Mutating a nanobody against a PqqD family protein

The target is a PqqD family protein from Leifsonia shinshuensis: MVHRHARAVVSVETAAGRWAVADVTDFRQFVLTGTSGALWRSFDGHAPDGELVDRLLAAYPGHPASARAECRALIDELVTLRLLEPTHRPEQEQADDAGNGAAR

The starting binder is a 116-residue nanobody: EVQLVESGGGLVQAGGSLRLFCAASGFTVSNYLMAWLRQAPGKRREWVALIYDDGAIAYADSVKDRFTISRDNAKNTVSLQMNSLKPEDTAIYFCARFLERRRGLWGQGTQVTVSS

The site comprises target strands bearing Val10, Val12, Thr14, Ala20, Ala22, Phe27 and Gln29, with loop residues Val24 and Asp26. The nanobody, numbered sequentially, meets it with all three complementarity-determining regions (CDRs) and part of its framework. Every structure and binding change here is computed, and none is confirmed by measurement. Each step is compared with the parent, the best design up to that point.

The first step is p.Tyr52Phe/p.Asp53Ser, in CDR2. Tyr52 rests on target Val12 and Ala20 and hydrogen-bonds to the Ala20 backbone, while Asp53 has no lasting contact. The pair is likely an improvement and becomes the parent. Phe52 gives up the hydrogen bond but adds target Ala22, and Ser53 stays unengaged. A plain ring may suit this nonpolar patch, though neither mutation can be credited alone.

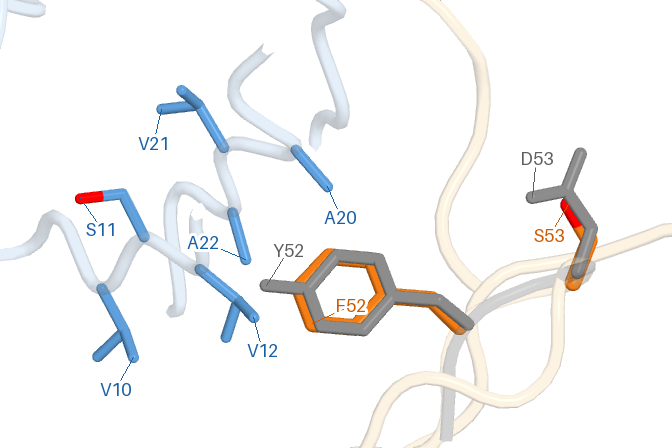
The p.Tyr52Phe/p.Asp53Ser mutations near target Val12, Ala20 and Ala22, with old side chains gray, new ones orange and target residues blue. In every panel, a dashed line is a polar contact in that particular model; only those that persist from model to model count as bonds in the text.

Next, p.Phe52Asp replaces the ring lying on target Val12, Ala20 and Ala22. With this mutation, predicted binding weakens sharply. Asp52 only grazes target Thr14 and Ala20, and binder Leu33 loses target Ala22. New contacts elsewhere apparently cannot offset putting a short, charged group on a hydrophobic surface.

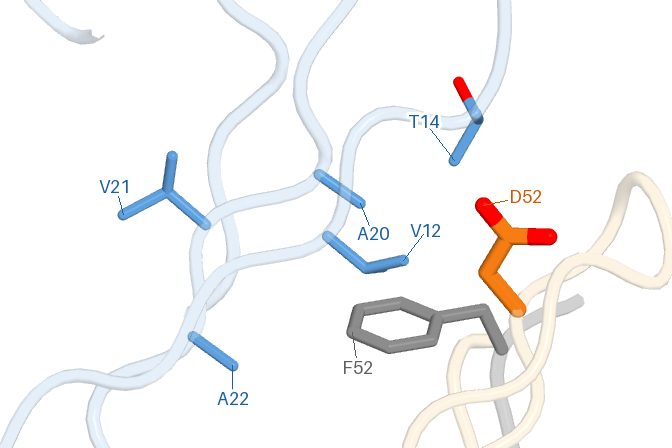
The p.Phe52Asp mutation beside target Thr14, Ala20 and Ala22.

In CDR3, p.Arg97Lys changes a residue that just brushes target Phe27. The interface afterward is plausibly as stable as before, and the parent stays. Lysine keeps both the light contact and the positive charge, which may explain the tolerance.

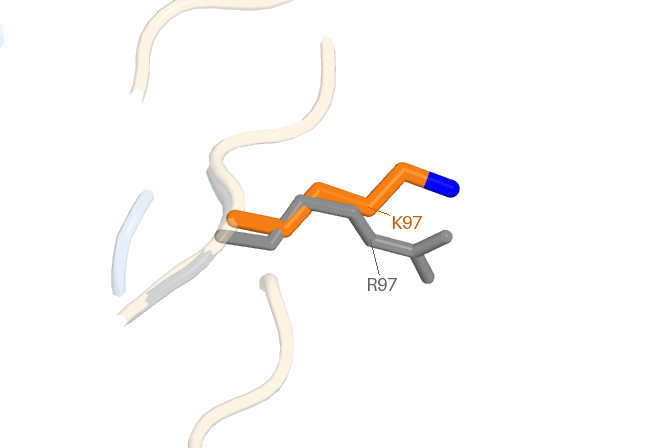
The p.Arg97Lys mutation, with no target residue near enough to draw.

The mutation p.Asp54Glu lengthens a CDR2 side chain that touches target Thr14 and forms a salt bridge with Arg18. What it produces is tighter predicted binding, and it is carried forward. Glu54 has the same partners, so the contacts alone do not explain the gain. Its extra methylene may let the carboxylate reach Arg18 more comfortably.

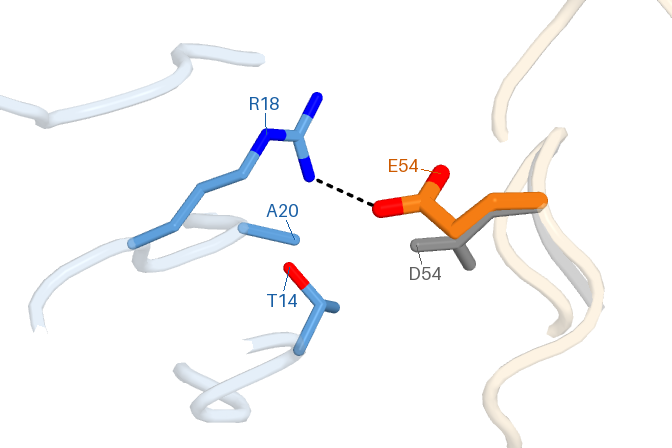
The p.Asp54Glu mutation near target Thr14 and Arg18, with the old binder overlaid on the new pose.

The step p.Glu54Ile/p.Leu99Lys alters that salt-bridging residue along with CDR3 Leu99, whose backbone pairs with target Phe27 and Gln29. One would expect this variant to bind much more weakly than the parent. The binder shifts, Ile54 settles on target Ala20 and Val31, and Lys99 has no stable partner. Losing the salt bridge, the backbone pairing or both could be responsible.

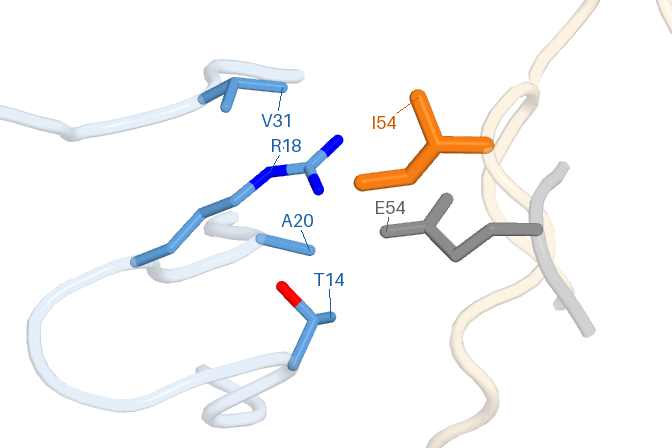
The p.Glu54Ile mutation among target Thr14, Arg18, Ala20 and Val31.

Also in CDR3, p.Phe98Lys replaces a ring that contacts target Ala22, Val24, Phe27, Arg28 and Gln29. It is likely an improvement and becomes the parent. Lys98 touches only Phe27, but the binder repositions. Its Leu33 and Ala35 now reach target Phe27, and Phe52 trades target Val12 for Val21, while Leu33 loses its backbone hydrogen bond to Gln29. Removing the ring may let Phe27 nestle against CDR1, so a residue with many contacts can still be worth changing.

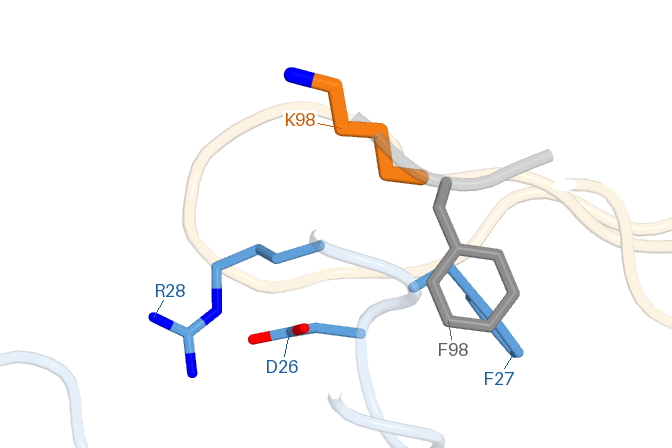
The p.Phe98Lys mutation near target Asp26, Phe27 and Arg28, with the old binder overlaid on the new pose.

Then comes p.Ser53Ala/p.Arg103Phe. In the current pose, Ser53 hydrogen-bonds to target Gln29 through both backbone and side chain, while CDR3 Arg103 skims Asp26. With this pair, predicted binding weakens greatly, and no reliable complex emerges. The missing serine hydroxyl or the new ring near an acidic loop may be to blame, but the two cannot be separated.

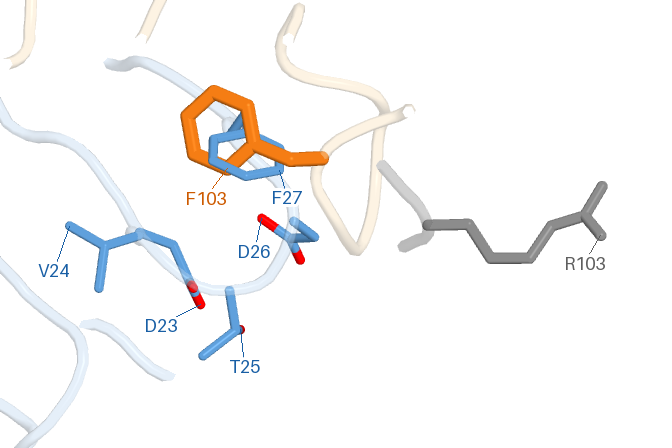
The p.Arg103Phe mutation near target Thr25 and Asp26, with the variant overlaid on the parent's pose.

The mutation p.Phe52Gly removes the side chain now covering target Ala20, Val21, Ala22 and Gln29. The interface is plausibly far less stable, and the binder cannot be placed with confidence. Glycine presumably leaves this patch uncovered and makes CDR2 more flexible.

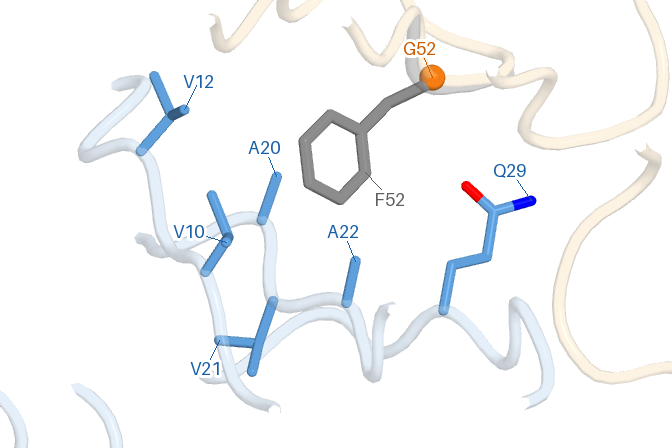
The p.Phe52Gly mutation opposite target Ala20, Val21, Ala22 and Gln29, with the variant overlaid on the parent's pose.

With p.Phe52Val, a small branched group takes the ring's place over the same residues. What it produces is much weaker predicted binding. Val52 hardly reaches target Ala20, Ala22 and Gln29, and binder Leu50 loses target Val24. Valine is hydrophobic but seems too short to fill the space.

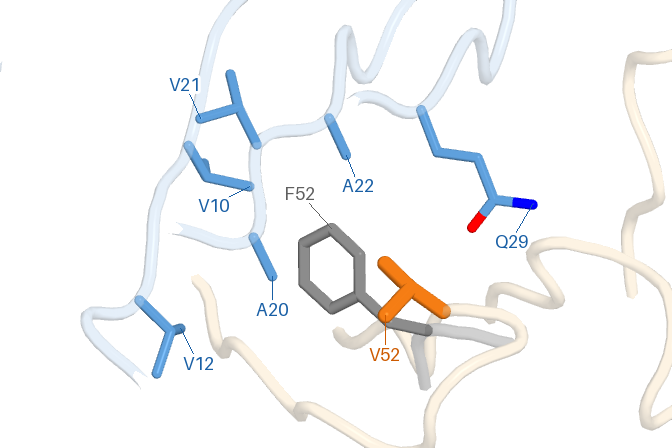
The p.Phe52Val mutation facing target Ala20, Ala22 and Gln29.

In CDR3, p.Arg102Ser changes a residue lying against target Asp26 and the like-charged Arg82. One would expect the variant to bind about as tightly as the parent, which is retained. Ser102 keeps only Asp26, so relief of repulsion may balance the lost packing.

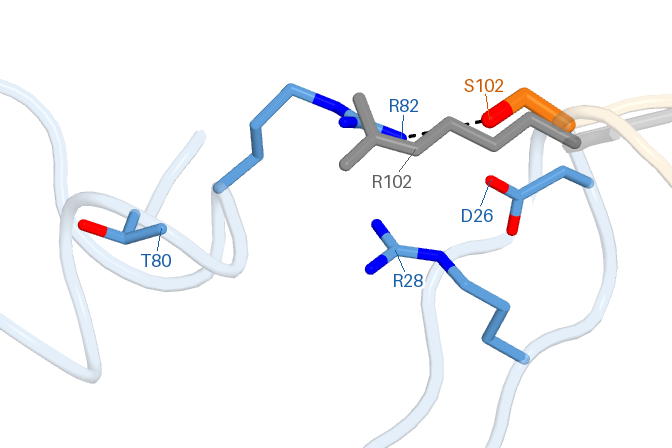
The p.Arg102Ser mutation near target Asp26 and Arg82.

The step p.Arg102Gly removes that same side chain from target Asp26 and Arg82 altogether. It is likely a wash and is not kept. Gly102 makes only a glancing contact with Asp26, suggesting that the arginine contributes little overall.

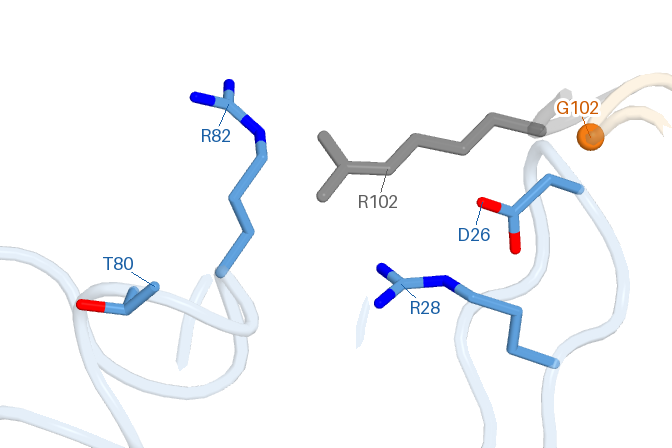
The p.Arg102Gly mutation near target Asp26 and Arg82.

In CDR2, p.Ile57Ala trims a residue in faint contact with target Val12. With it, predicted binding weakens. Ala57 keeps that contact and binder Ala58 gains target Val10, but Leu50 loses target Val10 and Val24, and Leu33 loses Ala22. Isoleucine may act indirectly, bracing the strand that positions its neighbors.

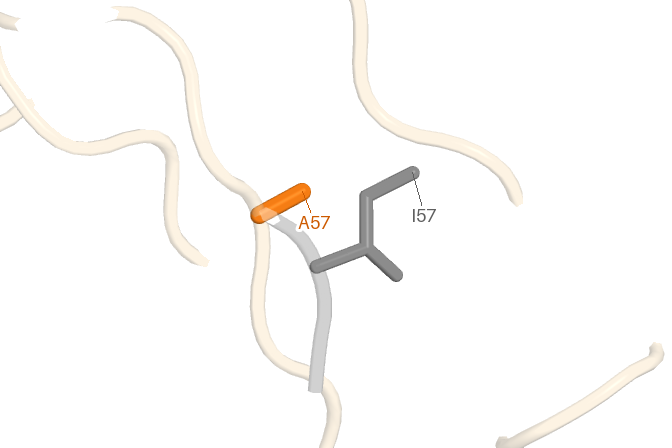
The p.Ile57Ala mutation, with no target residue near enough to draw.

The mutation p.Phe52Leu puts a large aliphatic group where the ring meets target Ala20, Val21, Ala22 and Gln29. The interface is plausibly much less stable. Leu52 keeps all but Val21, while binder Leu33 loses target Ala22 and Leu50 loses Val24. Together with the other substitutions here, this suggests a need for the broad, flat shape of a ring.

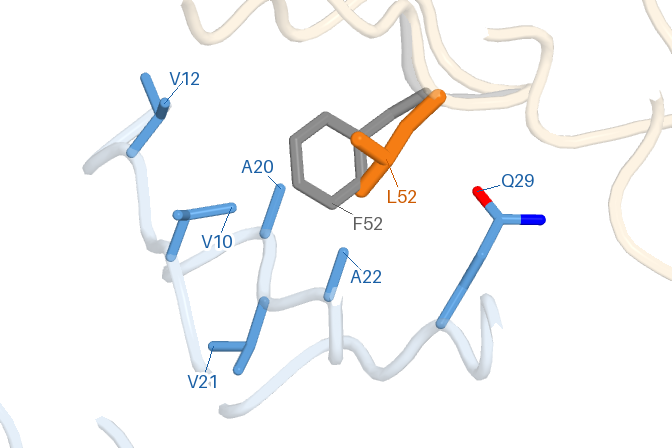
The p.Phe52Leu mutation facing target Ala20, Val21, Ala22 and Gln29.

Next, p.Arg103Gly removes a side chain that scarcely meets target Asp26. What it produces is essentially unaltered predicted binding, and the parent stands. Gly103 brushes target Thr25 and Asp26, while binder Arg102 loses Asp26 and Arg82. This part of CDR3 appears peripheral.

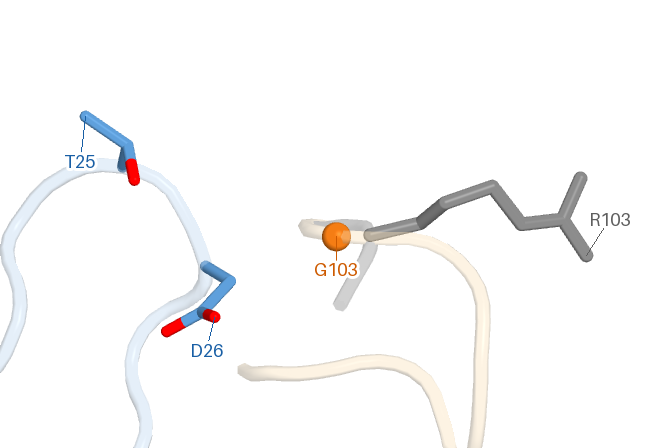
The p.Arg103Gly mutation beside target Thr25 and Asp26.

The step p.Arg97Glu reverses the charge of a residue at the edge of target Phe27. One would expect this variant to bind more weakly than the parent. Glu97 makes no consistent contact, and framework Trp106 loses target Phe27. Since lysine is tolerated, a long, positive side chain may help hold CDR3 in shape.

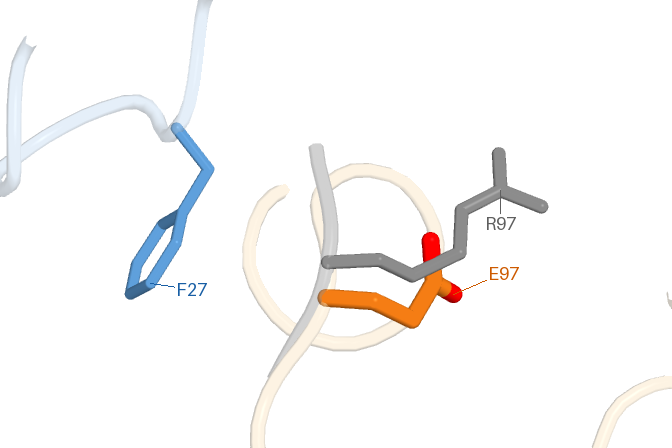
The p.Arg97Glu mutation near target Phe27.

In p.Leu33Ile/p.Arg97Gly, CDR1 Leu33 starts against target Ala22, Phe27 and Gln29, with Arg97 lightly touching Phe27. The pair is likely a setback. Ile33 misses Ala22, Gly97 is out of contact, and binder Leu50 loses target Val24. Either the altered branching or a looser CDR3 could account for it.

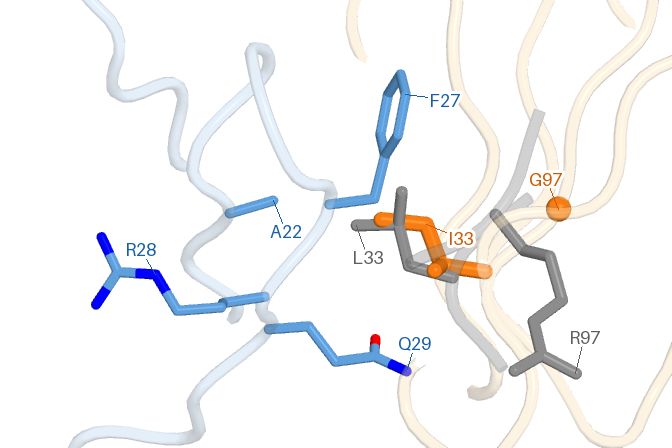
The p.Leu33Ile/p.Arg97Gly mutations near target Ala22, Phe27 and Gln29.

The step p.Leu50Asn/p.Ser53Gly changes two CDR2 residues, the leucine covering target Val10 and Val24 and the serine bonded to Gln29. With both, predicted binding weakens severely, and no trustworthy placement is found. An amide probably suits the valines poorly, and glycine lacks the hydroxyl, but their separate costs are unknown.

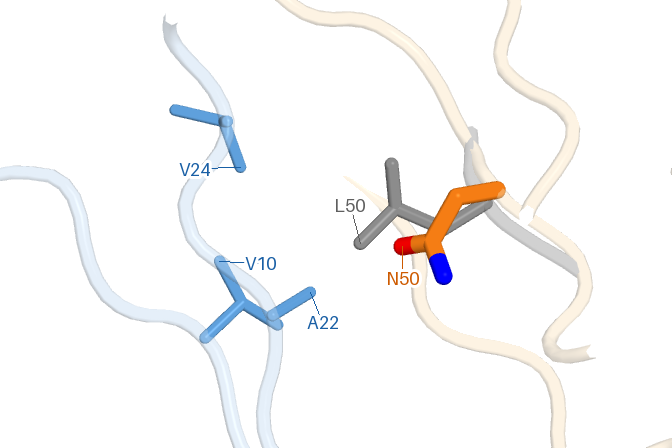
The p.Leu50Asn mutation near target Val10 and Val24, with the variant overlaid on the parent's pose.

The mutation p.Lys98Met puts an uncharged chain of similar length where lysine lies on target Phe27. The interface is plausibly far less stable. Met98 still touches Phe27, but binder Leu33 and Ala35 lose it, and Ser53 loses its backbone bond to target Gln29. Since both phenylalanine and methionine fare worse than lysine, its charged tip may help set the pose.

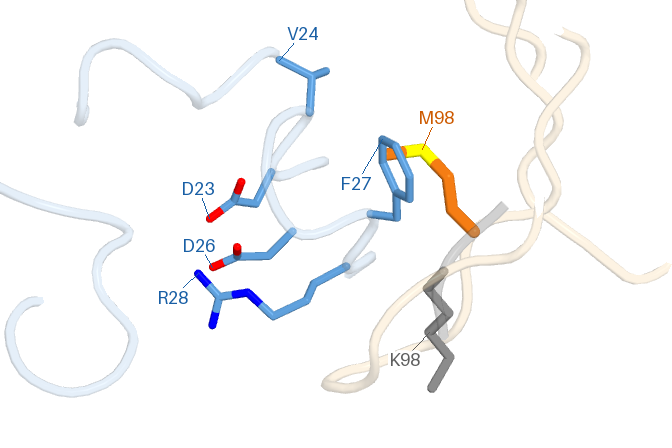
The p.Lys98Met mutation near target Asp26, Phe27 and Arg28.

The best design carries p.Tyr52Phe/p.Asp53Ser/p.Asp54Glu/p.Phe98Lys. It has a confidently modelled interface and is predicted to bind far better than the starting nanobody: EVQLVESGGGLVQAGGSLRLFCAASGFTVSNYLMAWLRQAPGKRREWVALIFSEGAIAYADSVKDRFTISRDNAKNTVSLQMNSLKPEDTAIYFCARKLERRRGLWGQGTQVTVSS

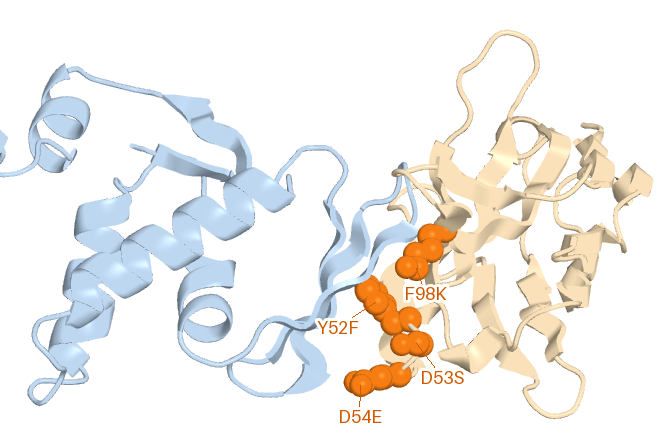
The final complex, with the target pale blue, the binder pale orange and side chains that differ from the start as orange spheres.

For this target, the predictions favor hydrophobic cover with a few well-placed polar groups. Binder Phe52 lies across target Ala20, Val21, Ala22 and Gln29, while Trp47 and Leu50 cover Val10 and Val24. Target Phe27 is surrounded by binder Leu33, Ala35, Leu37, Ala96, Lys98 and Trp106. The preferred polar groups are glutamate at 54, facing target Arg18, and lysine at 98. Ser53 bonds to target Gln29 and seems worth keeping, although it is never changed alone.

The predictions disfavor small, aliphatic or acidic residues at binder position 52, phenylalanine or methionine at 98, an acid in place of the positive charge at 97, and trimming Ile57 to alanine. Positions 102 and 103 each accept a small residue, with no expected gain in binding.